Researcher: The target is a ferredoxin, a small iron-sulfur electron carrier, from an unclassified Alkalinema. The binder is a helical miniprotein of 64 residues.

Target sequence: MATNYRVEILHQGQTHVIEVPDDRTILEVANEMGLDLPVSCTAGVCTTCAAKVMEGKVNQADNLGISAELQAEGYALLCVSYPCSNLKIETEKEETVYHLQFGQYQK

Starting binder: SRERYRYYIRLANNVMIEYGIEDKEEIYRRVLERLGGEEDRELVYEAVEYLWREQRRYIERRRR

Folding the sequences together gives this model.
Amino acid sequence: MATNYRVEILHQGQTHVIEVPDDRTILEVANEMGLDLPVSCTAGVCTTCAAKVMEGKVNQADNLGISAELQAEGYALLCVSYPCSNLKIETEKEETVYHLQFGQYQK
Amino acid sequence: SRERYRYYIRLANNVMIEYGIEDKEEIYRRVLERLGGEEDRELVYEAVEYLWREQRRYIERRRR
């Protein structure tokens, strides 16, 4: 039986609370509930669904697009993230992740 | 295999972080250097191409 976790999502200035079982991705459940979170590849390669986990822990073994260092700081790809605890998440971190990973090569 | 493909993608991302995302051919060369010569080069090229295209999608949207 899957364990459900309470996931608090800050998206575009609004806080949403959803229940996410530990065998479904956060993005999948959030978008079924109508939050319309950013998505593109769904394969863990692009950063369109990037977010930051402010509290709690996720399993994102298929996250190929965010460095291990940034994942340790809380950055996640929601399309390949399964909750391991109750969570607080801030969405729309694509720009932040891009700058943290590649910003030294701009300009 | 699928596990090797995903490993190549992760390795390519590390190279892109270390050397930048400007030059796909340099990324490919650097990935090959890390693999030591016994890899499936066609699969490495596919992994580098896919990741490079997807990671550049953000900057391409904002360049105009």
């Amino acid at each position: 039986m899957a364990t459900n976790y309470r996931v608090e999502i800050l998206h575009q200035g609004q806080t949403h609370v959803i229940e996410v079982p530990d065998d479904r991705t956060i993005l999948e459940v959030a978008n079924e509930m109508g939050l319309d979170l950013p998505v593109s590849c769904t394969a863990g390669v692009c950063t369109t669904c990037a977010a930051k986990v402010m509290e709690g822990k996720v399993n994102q073994a298929d996250n190929l697009g965010i460095s291990a260092e940034l994942q340790a700081e809380g950055y996640a790809l929601l399309c390949v993230s399964y909750p391991c605890s109750n969570l607080k998440i801030e969405t729309e971190k694509e720009e932040t992740v891009y700058h943290l990973q590649f910003g030294q090569y701009q300009k | 295999s699928r596990e090797r493909y995903r490993y190549y993608i992760r390795l390519a991302n590390n190279v892109m972080i270390e050397y930048g995302i400007e030059d796909k051919e340099e990324i490919y060369r650097r990935v090959l250097e890390r693999l030591g010569g016994e890899e499936d080069r066609e699969l490495v090229y596919e992994a580098v191409e896919y990741l490079w295209r997807e990671q550049r999608r953000y900057i391409e949207r904002r360049r105009r």

Where do they meet?

Modeller: The site spans two target loops, one around V45 and C46 and another from A61 to S67, plus a helical stretch from E94 to Y105. The binder faces it with helix 1, the following loop and helix 3. All structures and binding outcomes here come from computation, not measurement.

Researcher: What do the binder mutations I21->P and R62->H do? I21, in the loop, rests against target Y98 and F102, while R62, on helix 3, only grazes E95.

Modeller: The variant ranks about level with the starting design, which remains the current lead. P21 touches target F102 and Y105, and H62 has no steady partner. The two effects could be small or could cancel.

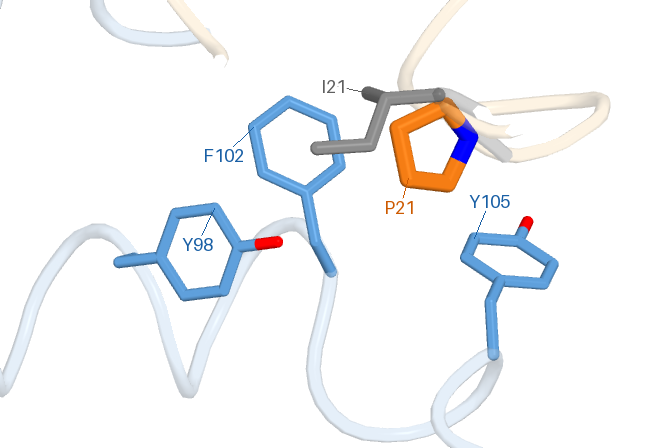
I21->P beside target Y98, F102 and Y105, with the old side chain gray, the new one orange and target residues blue. Dashes in these pictures mark polar contacts in a single prediction; the discussion ignores those that don't recur across predictions.

Researcher: And R6->H on helix 1? The arginine forms a salt bridge with target D62 and lies against L64.

Modeller: The calculation has no real preference, so R6 stays. Histidine keeps the L64 contact without the bridge, suggesting that this charge pair adds little here.

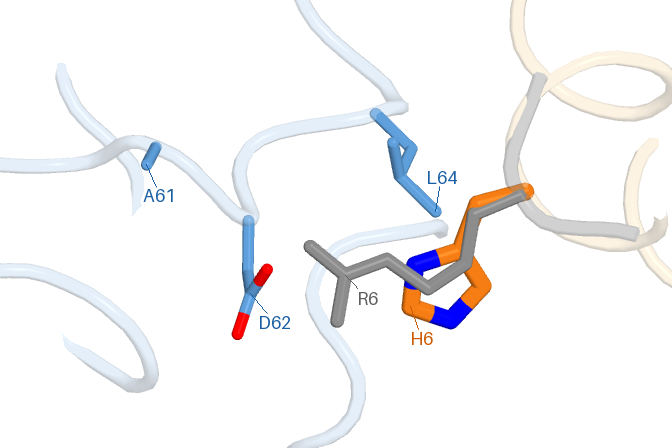
R6->H near target A61, D62 and L64.

Researcher: How about N13->L on helix 1 with Q55->H on helix 3? Both original residues hydrogen-bond to the backbone of target G65. N13 also packs against G65, and Q55 against F102.

Modeller: This variant outperforms in silico and becomes the current lead. L13 covers target G65 and I66, while H55 touches G65 and F102. Nonpolar packing may be worth more here than hydrogen bonds that compete with water, though neither mutation can be credited alone.

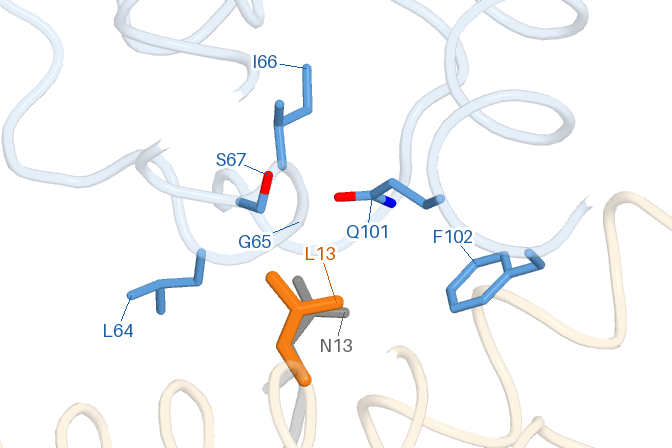
N13->L among target L64, G65, I66 and F102.

Researcher: What about Y19->Q with R62->F? Y19, on helix 1, makes a backbone hydrogen bond to target Y105, and R62 brushes E95.

Modeller: The variant ranks far worse and is dropped. It has no reliable docked arrangement, so contacts cannot explain the loss.

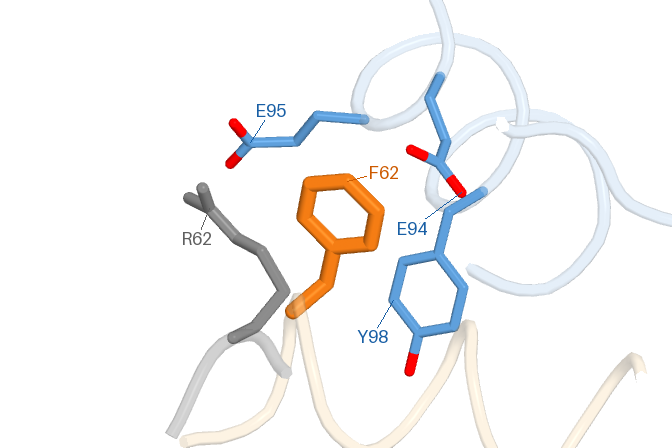
R62->F near target E94, E95 and Y98.

Researcher: Suppose we combine L13->I, I17->V and R62->H. L13 covers target G65 and I66. I17, also on helix 1, packs against Q101 and F102, with backbone hydrogen bonds to Q104 and Y105. R62 still just skims E95.

Modeller: That is a much poorer predicted binder, with no trustworthy placement, and the current lead stands. Isoleucine and valine branch close to the backbone and may fit this helix face badly, but the cause is unresolved.

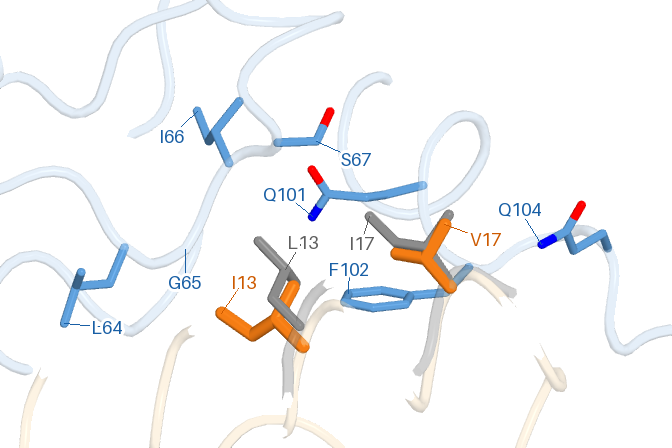
I17->V and L13->I facing target G65, I66, Q101 and F102.

Researcher: And L13->G with R61->K? The leucine sits on target G65 and I66, and R61, on helix 3, pairs with E94.

Modeller: The calculation strongly disfavors them and cannot settle on a binding mode, so neither is kept. Glycine removes the packing side chain and tends to loosen helices, making it the likelier culprit, since lysine preserves the charge.

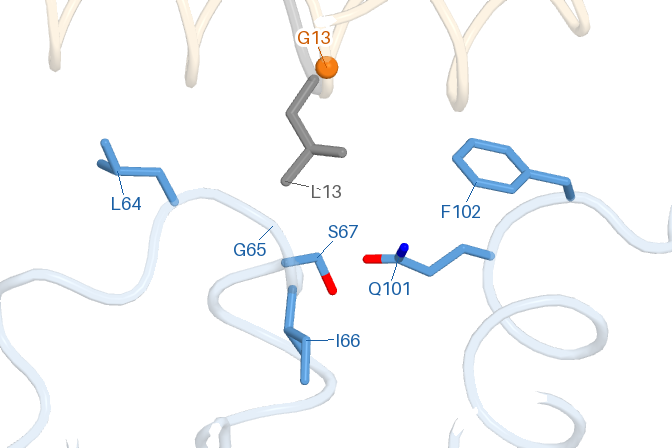
L13->G near target G65, I66 and F102, with the variant laid onto the earlier design's pose.

Researcher: What does E18->K do? This helix 1 residue hydrogen-bonds to target Y105 through its backbone.

Modeller: The ranking hardly moves, and E18 stays. K18 makes the same bond, and binder H55 gains one to the backbone of target G65. A main-chain contact at 18 probably explains why reversing the charge matters so little.

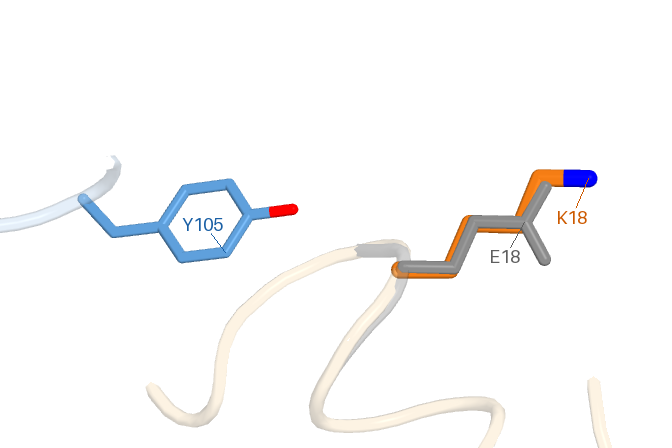
E18->K beside target Y105.

Researcher: On helix 3, what of L51->M, E54->F and I59->L? L51 touches target V45, E54 touches V45 and C46, and I59 meets Y98.

Modeller: Together they underperform in silico and are discarded. All those contacts persist, and F54 also reaches target C41, so the contacts leave the decline unexplained. Touching more of the target need not mean fitting it better.

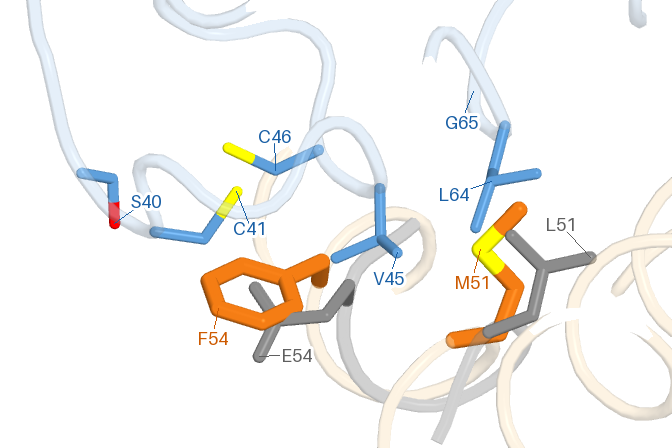
E54->F and L51->M against target C41, V45 and C46.

Researcher: What about I21->P alone? In the current lead, I21 rests on target F102.

Modeller: It is predicted to stabilize the complex and is carried forward. P21 contacts both F102 and Y105. Binder H55 gains packing with target Y98, while binder Y58 loses E95. Proline probably suits these aromatic rings and stiffens the loop. Its earlier neutral showing came with R62->H and before positions 13 and 55 changed, so context may matter.

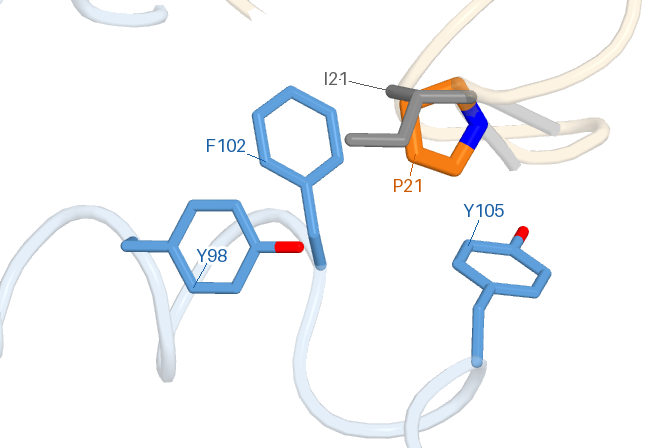
I21->P beside target Y98, F102 and Y105.

Researcher: How do R10->I, M16->S and E18->F fare on helix 1? R10 hydrogen-bonds to the backbone of target A61 and lies along L64. M16 contacts F102, and E18 has its backbone bond to Y105.

Modeller: They rank far worse, with no dependable pose, and the current lead holds. Isoleucine cannot make arginine's side-chain hydrogen bond, and serine offers a phenyl ring little surface, so either loss could contribute.

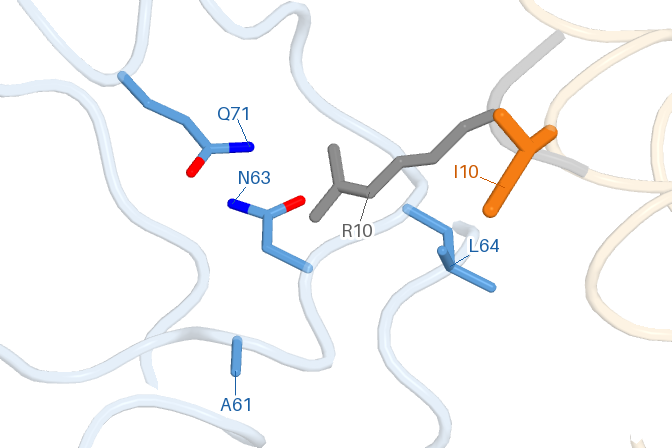
R10->I near target A61, N63 and L64.

Researcher: And R10->M with R62->F? R10 holds target A61 and L64, and in the current lead R62 forms a salt bridge with E95.

Modeller: This variant is a poorer predicted binder and is set aside. M10 only grazes L64. F62 packs against target E94, E95 and Y98 and makes a backbone hydrogen bond to Q106, while other contacts shift. Those gains apparently fail to repay the loss of both arginines' polar interactions.

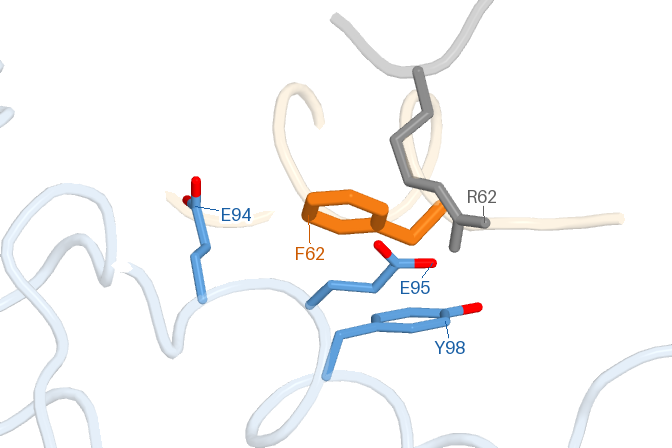
R62->F near target E94, E95 and Y98, with the old binder laid onto the new pose.

Researcher: Consider R6->N, I17->F and Y58->I. R6 engages target D62 and L64. I17 packs against Q101 and F102 and bonds to Y105 through its backbone. Y58, on helix 3, lies against E94 and Y98.

Modeller: The set underperforms badly in silico and is not kept. N6 loses the bridge, F17 adds target S67, and I58 keeps its partners. Elsewhere, binder R10 loses A61 and L64, L13 loses G65, and binder E54 comes close to the like-charged target E94. The bulky phenylalanine may displace helix 1, though it is not tested alone.

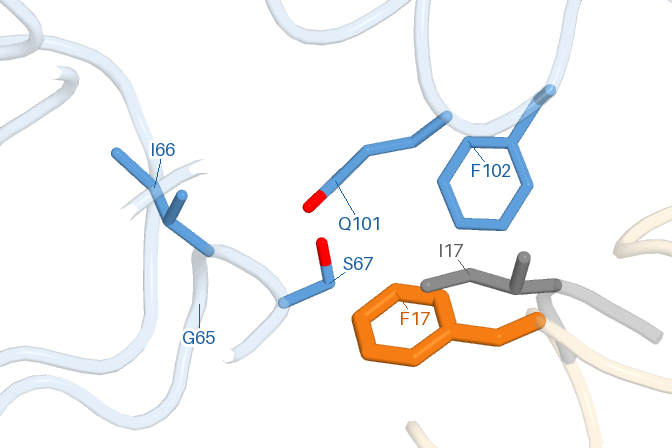
I17->F among target S67, Q101 and F102.

Researcher: What happens with P21->D? The proline lies against target F102 and Y105.

Modeller: It is predicted to destabilize the complex, so proline stays. D21 hydrogen-bonds to target Y98 and touches F102 but loses Y105. A charged group is probably costly to bury among these rings, even with a hydrogen bond.

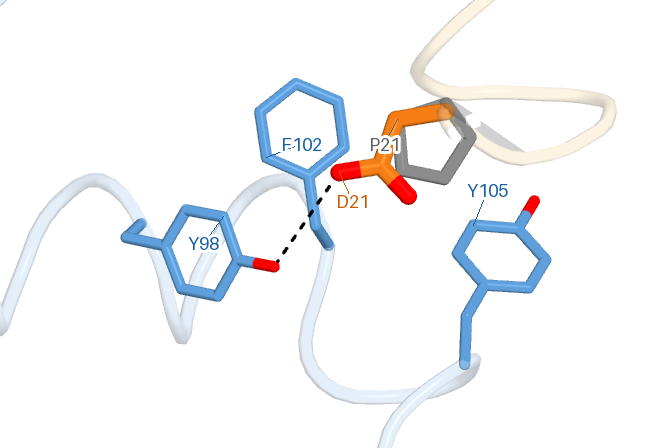
P21->D beside target Y98, F102 and Y105.

Researcher: How about R6->K, E33->D and L51->I? R6 pairs with target D62 and touches L64. E33, on helix 2, has no steady target contact, and L51 only brushes V45 and L64.

Modeller: The calculation favors this variant, making it the current lead. K6 keeps both contacts, D33 still has none, and I51 settles against V45. That firmer packing is a plausible reason, but the three mutations share the result.

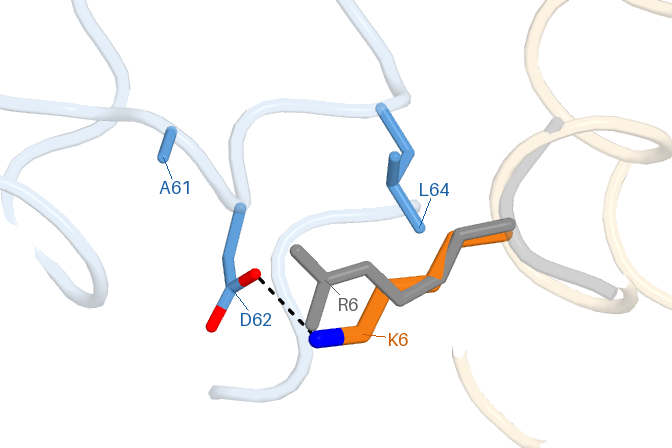
R6->K near target A61, D62 and L64.

Researcher: And I9->H, Y19->M and H55->M? I9, on helix 1, packs against target V45 and L64. Y19 now hardly reaches Y105, and H55 rests on Y98.

Modeller: These rank far worse and are dropped. H9 keeps the same neighbors, M19 makes a backbone hydrogen bond to Y105 while binder G20 loses its own, and M55 meets F102 in place of Y98. A polar histidine between two greasy residues, or the lost ring contact at 55, could be responsible.

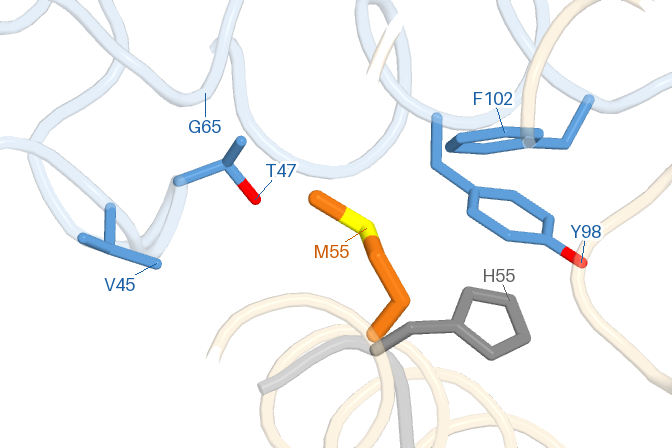
H55->M near target V45, G65, Y98 and F102.

Researcher: What of I59->E, where the isoleucine leans on target Y98?

Modeller: Predicted binding is essentially unchanged, and I59 stays. Glutamate keeps the packing and adds a hydrogen bond to Y98, which may just offset the cost of shedding water.

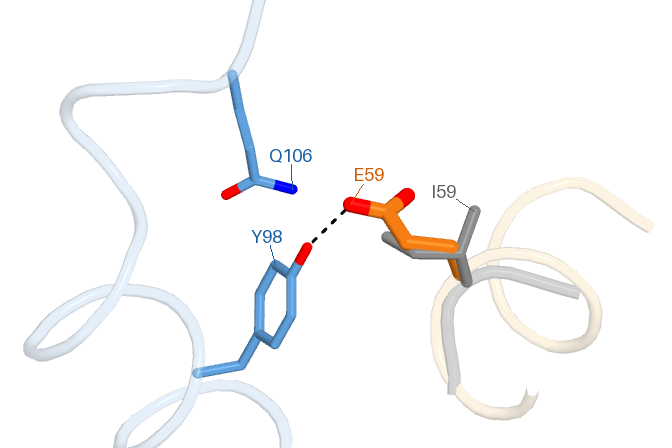
I59->E beside target Y98 and Q106.

Researcher: And Y50->A with R62->Q, both on helix 3? Y50 contacts target V45, while R62 now only skims Y98 and Q106.

Modeller: The variant ranks alongside the current lead without replacing it. A50 scarcely reaches V45, and Q62 has no steady contact. Neither original side chain seems essential in this setting.

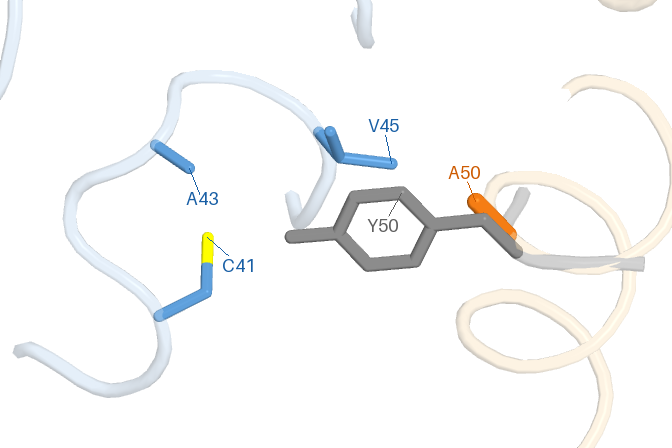
Y50->A near target C41, A43 and V45.

Researcher: What about I17->L with I51->P? I17 packs against target Q101 and F102 with a backbone bond to Y105, and I51 sits on V45.

Modeller: This is a better predicted binder and becomes the current lead. L17 keeps its contacts and adds target S67, while P51 stays on V45. Leucine suits helices and may fill this space better. Proline usually strains a helix, so its role is uncertain, and the gain belongs to the pair.

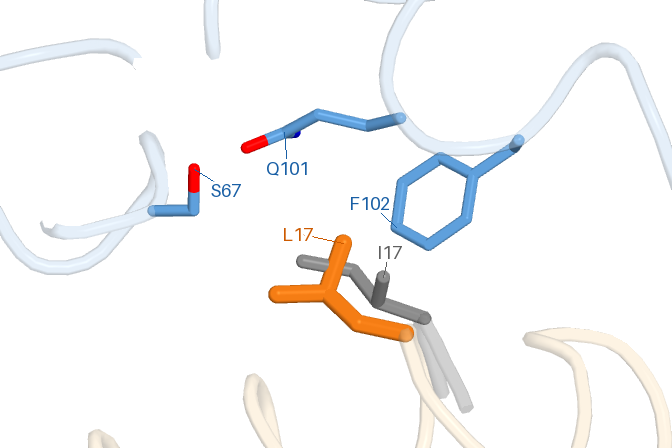
I17->L among target S67, Q101 and F102.

Researcher: Which design comes out best overall?

Modeller: That one, carrying R6->K, N13->L, I17->L, I21->P, E33->D, L51->P and Q55->H. It ranks far better than the start, and its interface is predicted with confidence.

Final binder: SRERYKYYIRLALNVMLEYGPEDKEEIYRRVLDRLGGEEDRELVYEAVEYPWREHRRYIERRRR

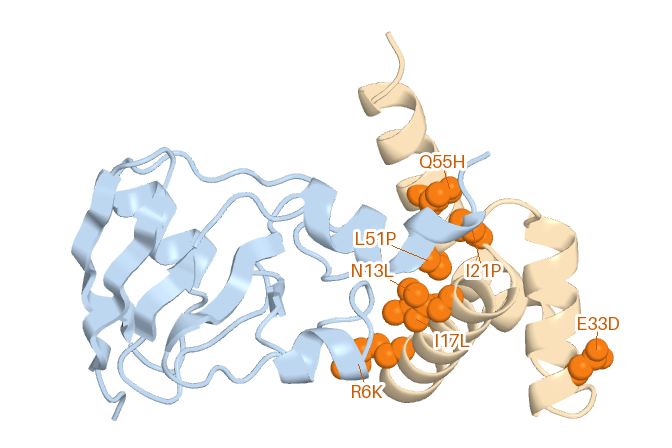
The whole final complex, with the target pale blue, the binder pale orange and side chains that differ from the start as orange spheres.

Researcher: So what does this target want from a binder?

Modeller: The predictions favor well-fitted nonpolar packing along helix 1: binder I9 on target L64, L13 on G65 and I66, and M16 and L17 around F102. Backbone hydrogen bonds from binder positions 17 to 20 hold target Y105, with P21 against F102 and Y105. Proline at 21 has the clearest support, from single mutations. On helix 3, binder P51 meets target V45, while H55, Y58 and I59 surround Y98.

The favored design also has binder R10 bonding to the backbone of target A61, and K6, R61 and R62 pairing with target D62, E94 and E95, although the charges at binder positions 6 and 62 look dispensable. Binder positions 18, 50 and 59 also tolerate some change.

The predictions argue against aspartate at 21. More tentatively, since these come in combinations, they disfavor replacing R10, histidine at 9, glycine or isoleucine at 13, valine or phenylalanine at 17, and phenylalanine at 54 or 62.